# Fitting a minibinder to an acyl carrier protein

The binder covers a mostly helical surface of an acyl carrier protein from Eubacteriales. A phenylalanine and several methionines form a hydrophobic patch there, bordered by acidic side chains and, at one edge, by arginines.

Target sequence: MVELERVQQLLAMASPKEIEEITPEKHLISDLEMDSFGLMEVVMAFEDEFGVEIPDRDLRLLDTVEDVLIYLEDKTGTQHMPARVF

The binder has 77 residues and meets this surface mainly through its second and third helices.

Starting binder sequence: SLLERLVEVARRYRDLSPETLELIVLNSFIRAVLAPVGSSERARLRRYREIRGELEEEFERLWRIVERIMREERRAQ

The predicted pose of the binder on its target:
Amino acid sequence: MVELERVQQLLAMASPKEIEEITPEKHLISDLEMDSFGLMEVVMAFEDEFGVEIPDRDLRLLDTVEDVLIYLEDKTGTQHMPARVF
Amino acid sequence: SLLERLVEVARRYRDLSPETLELIVLNSFIRAVLAPVGSSERARLRRYREIRGELEEEFERLWRIVERIMREERRAQ
């Protein structure tokens, strides 16, 4: 299971924002102020933490924190919830 | 060469937005540079953090070349 808190901890490594500001609706680049190299660091951290592979083409899917959560849940195969907004 | 590989990646994804294209090419660059580290995700992340500043400088130079090549190819089509 992909927990929000665990994703927030990883995102905080590459964002100047406090972990409390890393909420599902925030955009990684515009709201959390990640640069492209920070984003790549976080992508590699996700691969390490969750044991997944994130291919080049999938980077376009990772716009918000919620997008990251949905993507990682799909890649880990541990999620059966509908694709509805919480 | 690394440049040739990055241009090939850029051609494959040329219909995407310029911002997304740059991210995809950057990811390919990083993966190519880190390939000698092997299959360990933790080792790749560690190495990335160690050399990130050098990667930023090198990519900036290479990306300018890739971007120019892609622009010229689009006009020639």
């Amino acid at each position: 299971m992909v927990e929000l808190e665990r994703v927030q901890q990883l995102l905080a490594m590459a964002s100047p924002k406090e972990i409390e500001e890393i909420t599902p609706e925030k955009h990684l680049i515009s709201d959390l102020e990640m640069d492209s190299f920070g984003l790549m660091e976080v992508v590699m951290a996700f691969e390490d933490e969750f044991g997944v592979e994130i291919p080049d083409r999938d980077l376009r899917l990772l716009d918000t924190v919620e997008d990251v959560l949905i993507y990682l849940e799909d890649k880990t195969g541990t999620q059966h919830m509908p694709a509805r907004v919480f | 060469s690394l440049l040739e590989r990055l241009v090939e990646v850029a051609r494959r994804y040329r219909d995407l937005s310029p911002e997304t294209l740059e991210l995809i090419v950057l990811n390919s660059f990083i993966r190519a540079v880190l390939a000698p580290v092997g299959s360990s995700e933790r080792a790749r992340l560690r190495r990335y953090r160690e050399i990130r500043g050098e990667l930023e400088e090198e990519f900036e130079r290479l990306w300018r070349i890739v971007e120019r090549i892609m622009r010229e190819e689009r006009r020639a089509q």

All structures and outcomes here are computed predictions that have not been checked by measurement. Each variant is made from the incumbent, the best design so far, and compared with it. Mutations are always in the binder.

## Helix 3 along the acidic border

Does R to Q at position 42 reduce binding to the target?

Prediction: Yes, it reduces it. Binder R42 rests against target D48 and forms a salt bridge with it, whereas the shorter, neutral glutamine hardly reaches it. Losing the charge pair is the likely cost, and the starting design stays.

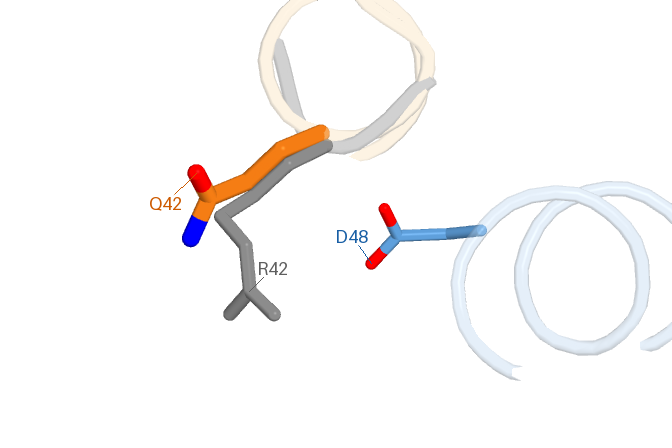
R to Q at position 42 beside target D48, with the old side chain gray, the new one orange and the target blue. Only one of the repeated predictions is pictured each time, with dashes for its possible hydrogen bonds; the discussion ignores those that don't recur across predictions.

Does R to N at position 52 sacrifice binding strength?

Prediction: Yes, a great deal of it. Binder R52 bridges to target D35 and E41 while lying against F37. Asparagine keeps only a faint touch on that ring, and binder R31 also loses its bridge to target D56. The site seems to need length, positive charge or both.

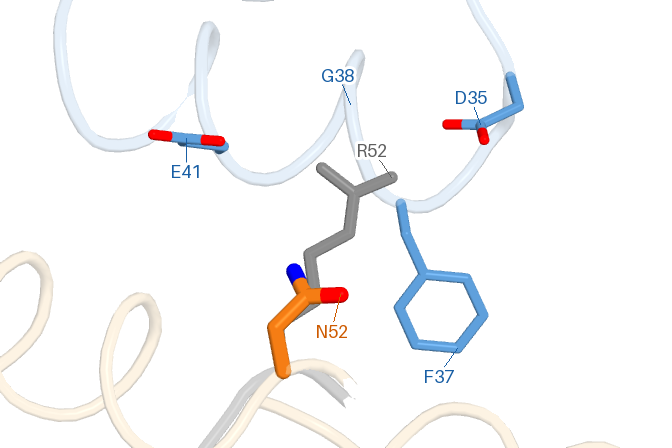
R to N at position 52, with target D35, F37, G38 and E41.

Do L to F at position 45 and F to L at position 59 give better affinity than the incumbent has?

Prediction: No, far poorer affinity. Binder L45 sits on target M44 and A45, and binder F59 on target F37. The variant cannot be placed reliably on the target, so its contacts offer no explanation, and neither mutation can be blamed alone.

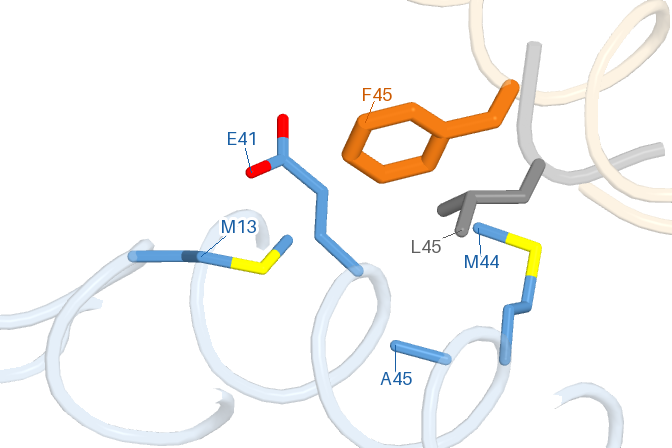
L to F at position 45, with target M13, E41, M44 and A45.

## The middle of helix 2

Relative to the incumbent, is the variant with N to R at position 27 a tighter or a looser binder?

Prediction: Tighter. Binder N27 touches target M40 and L59 and hydrogen bonds to D56. Arginine stays on target M40, forms salt bridges with E47 and D56, and hydrogen bonds to the I54 backbone. Binder R31 gives up its links to target E47 and I54, and binder S28 its bond to target D56, so position 27 may simply be the better platform for an arginine. This variant becomes the incumbent.

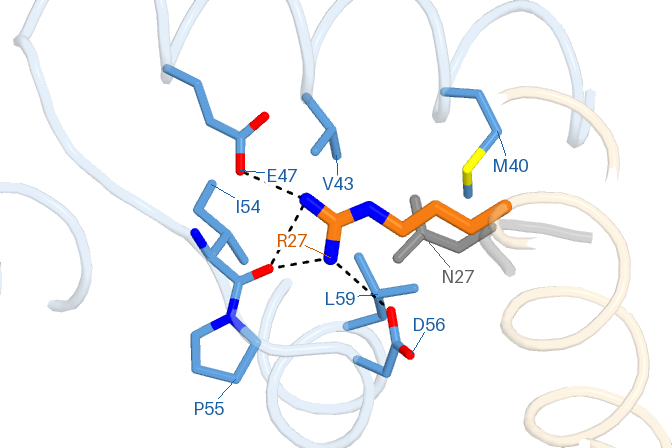
N to R at position 27, with target residues including M40, E47, I54 and D56.

## Charged side chains on helix 3

What effect does R to K at position 52 have on affinity?

Prediction: No discernible effect. Lysine keeps the contact with target F37 and the bridge to target E41, though the bridge to target D35 goes and binder L45 leaves target E41. Set beside the asparagine result, this suggests that a long, positive side chain is enough. The incumbent keeps R52.

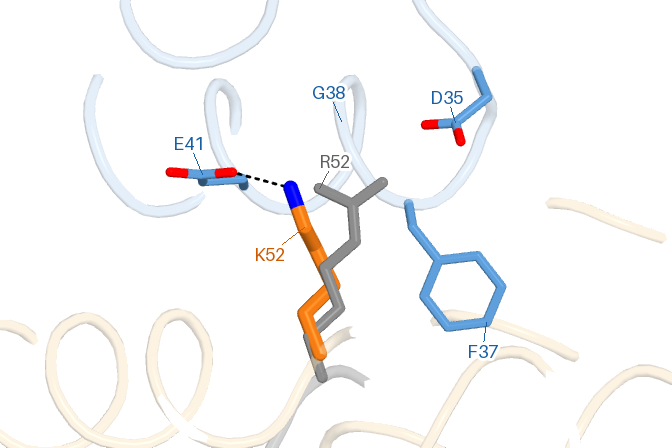
R to K at position 52, with target D35, F37, G38 and E41.

Do R to K at position 49 and L to Q at position 55 reduce binding?

Prediction: Yes, they reduce it. Binder K49 still touches target E41 but lacks the arginine's salt bridge, while position 55 only grazes target F37 before and after. The missing bridge is a plausible cause, although the glutamine may contribute. Neither mutation is kept.

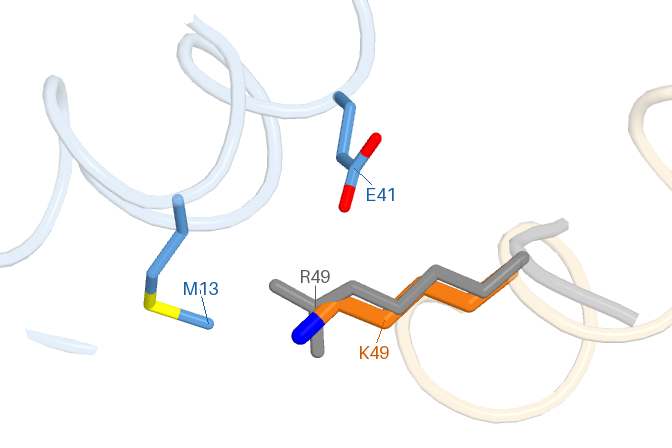
R to K at position 49, with target M13 and E41.

Does E to N at position 41 sacrifice binding strength?

Prediction: No, strength is preserved. The binder's E41 lies against target D48, close to the like charge of target E47. Asparagine keeps the D48 contact and removes the charge, but that relief alone apparently gains little. The incumbent is unchanged.

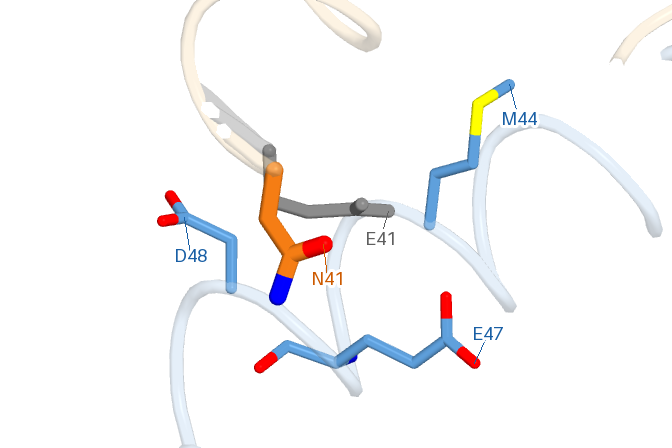
E to N at position 41, with target M44, E47 and D48.

## The start of helix 2 and neighbouring helix 1

Does E to R at position 22 give better affinity than the incumbent has?

Prediction: Yes, better affinity. Binder E22 has no lasting contact with the target, and arginine only brushes target S36, so contacts do not explain the gain. A more positive binder may suit this acidic target at a distance. R22 joins R27 in the new incumbent.

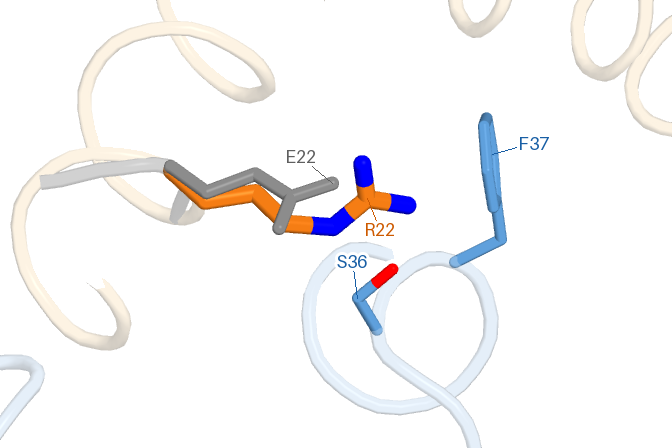
E to R at position 22, with target S36 and F37.

Is the variant with Y to Q at position 13 a tighter or a looser binder than the incumbent?

Prediction: Looser. Binder Y13, on helix 1, lies against target R57. Glutamine finds no stable partner, and binder T20 also comes away from target R60. An aromatic ring offers arginine a broad, flat surface, which may steady this edge. Y13 stays.

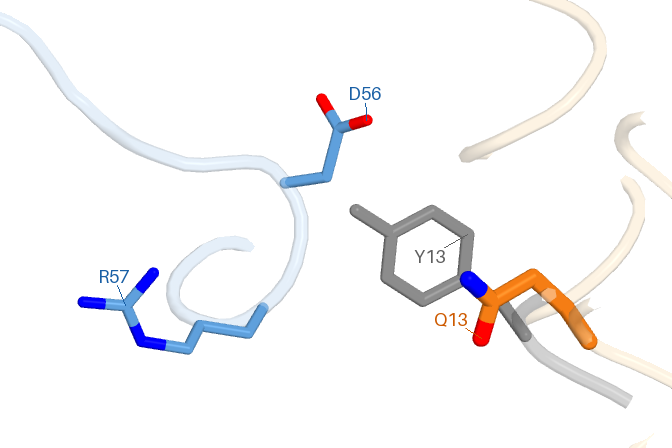
Y to Q at position 13, with target D56 and R57.

## Around the hydrophobic patch

How does Y to L at position 48 affect affinity?

Prediction: There is no discernible change. Binder Y48, on helix 3, contacts target F37, E41 and M44 and hydrogen bonds to the F37 backbone. Leucine retains only the packing against F37 and E41. New contacts may compensate, including binder I30 on target F37 and binder L45 on target M13. The incumbent retains tyrosine.

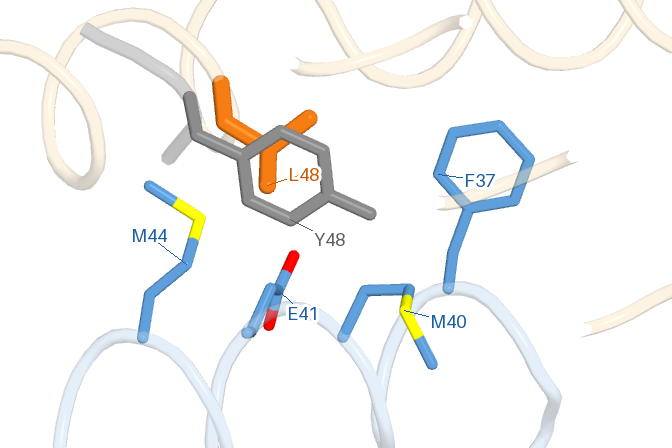
Y to L at position 48, with target F37, M40, E41 and M44.

Does R to P at position 27 reduce binding?

Prediction: Yes, it reduces it sharply. Proline touches target M40, D56 and L59 but makes none of the arginine's polar links. Binder R31 recovers target E47 and I54, yet binder Y13, T20 and L23 all lose contacts. Proline lacks a backbone amide hydrogen, so it probably disturbs helix 2 as well as removing a useful charge. R27 stays.

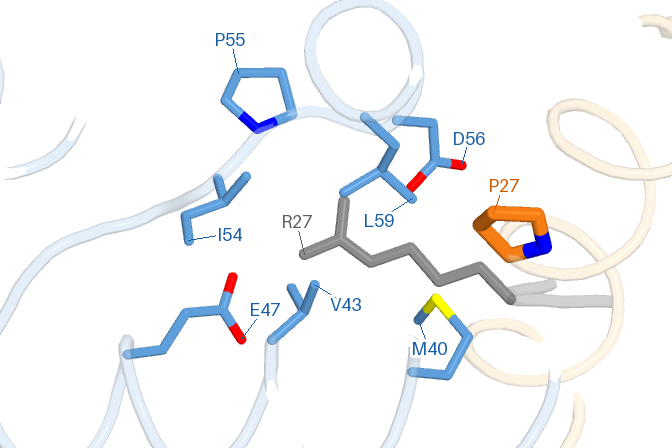
R to P at position 27, with target residues including M40, E47, D56 and L59.

Does E to W at position 56 sacrifice binding strength?

Prediction: No, strength is preserved. Binder E56, on helix 3, rests on target F37 near the like charge of target D35. Tryptophan removes the charge but scarcely meets F37. Packing shifts elsewhere, with binder L34 gaining target M44 and binder L23 losing target S36, for example, and the changes may cancel. The incumbent stands.

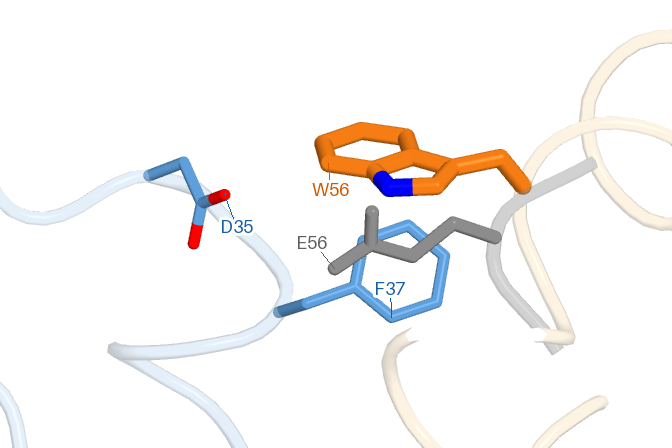
E to W at position 56, with target D35 and F37.

Does E to M at position 56 give better affinity than the incumbent has?

Prediction: No, poorer affinity. Methionine keeps the contact with target F37 and removes the like charge near target D35, so the contacts do not account for the loss. The mutation is dropped.

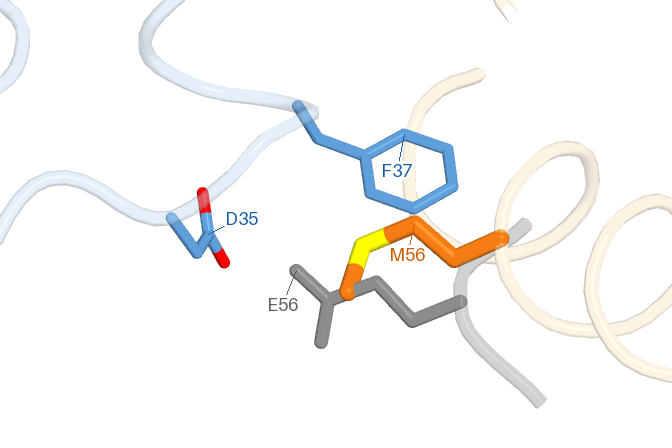
E to M at position 56, with target D35 and F37.

## Both ends of the interface

Is the variant with E to K at position 41 and E to D at position 56 a tighter or a looser binder?

Prediction: Tighter. Binder K41 still lies against target E47 and D48, and now reaches a target loop, bridging to E53 and hydrogen bonding to the V52 backbone. Binder D56 stays on target F37 without crowding target D35. Elsewhere, binder Y13 gains a hydrogen bond to the target's D56.

Since neutral asparagine at position 41 changes little, lysine's new polar contacts are an appealing explanation, but neither mutation is tested alone. Both enter the incumbent.

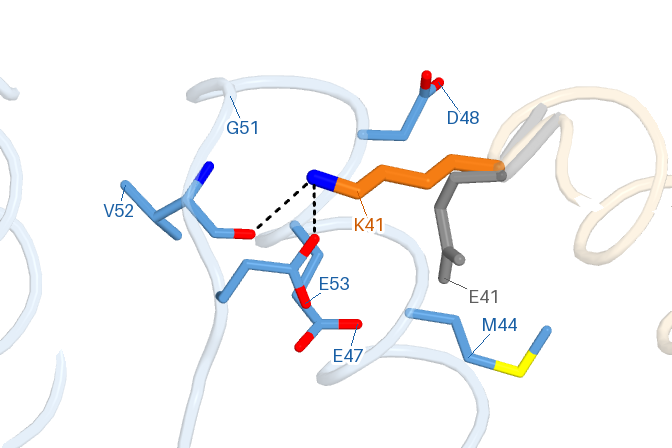
E to K at position 41, with target residues including E47, D48, V52 and E53.

What do L to W at position 16 and L to W at position 26 do to affinity?

Prediction: Affinity decreases. In a binder loop, W16 settles on target R57 and R60, which leucine only skims. On helix 2, W26 meets target S36, F37 and M40, as leucine does. However, binder Y13 loses its hydrogen bond to target D56, binder D15 its bridge to target R57, and binder I30 its contact with target M40. Bulk at either position may displace these neighbours, and both leucines stay.

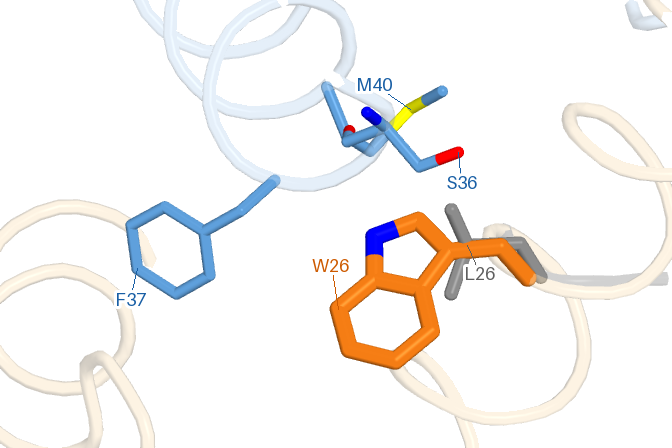
L to W at position 26, with target S36, F37 and M40.

Does D to T at position 56 reduce binding?

Prediction: No, binding holds. Threonine makes only glancing contact with target F37, where aspartate rests against it. Neither that packing nor the negative charge appears essential, and the incumbent keeps aspartate.

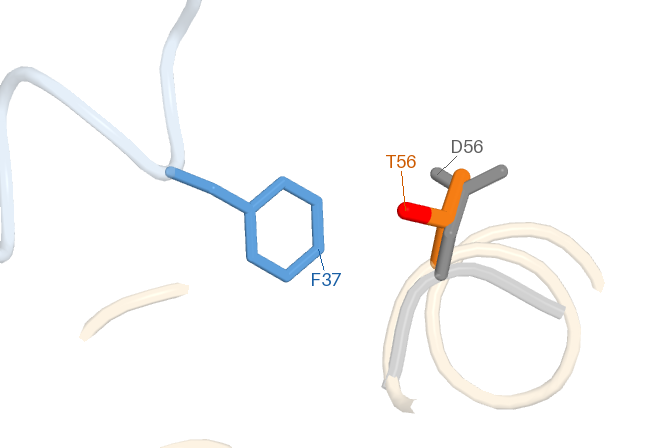
D to T at position 56, with target F37.

## The interface as a whole

The best design overall carries E to R at position 22, N to R at position 27, E to K at position 41 and E to D at position 56. It is predicted to bind far better than the starting design, with a confidently modelled interface.

Final binder sequence: SLLERLVEVARRYRDLSPETLRLIVLRSFIRAVLAPVGSSKRARLRRYREIRGELDEEFERLWRIVERIMREERRAQ

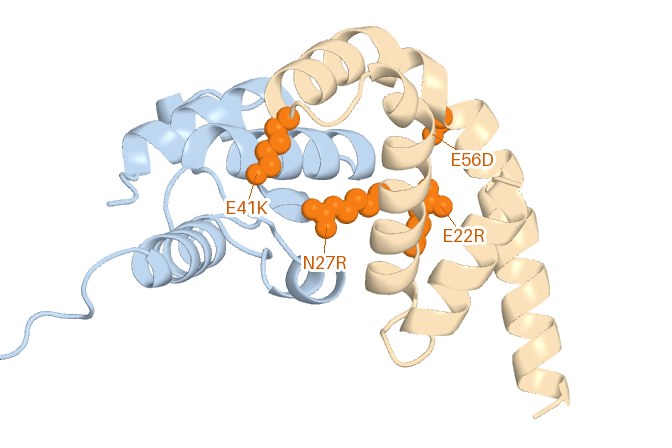
The final complex, with the target pale blue, the binder pale orange and side chains that differ from the start as orange spheres.

The predictions favor a hydrophobic centre surrounded by long, positive side chains. Binder L23, L26, I30, L34, L45, Y48 and F59 cover the patch formed by target F37, M40 and M44, and leucine also serves at position 48. At the basic edge, an aromatic ring at binder position 13 suits target R57.

Along the acidic border, they favor arginine at binder position 27 for target E47 and D56, at 42 for target D48, and probably at 49 for target E41. Binder position 52 takes arginine or lysine, and position 22 prefers arginine to glutamate despite little direct contact. Lysine at 41 is favored alongside aspartate or threonine at 56.

The changes to avoid, by these predictions, are shorter neutral residues at binder positions 42 and 52, glutamine at 13, proline at 27 and methionine at 56, along with paired tryptophans at 16 and 26 and the exchange of leucine and phenylalanine between 45 and 59.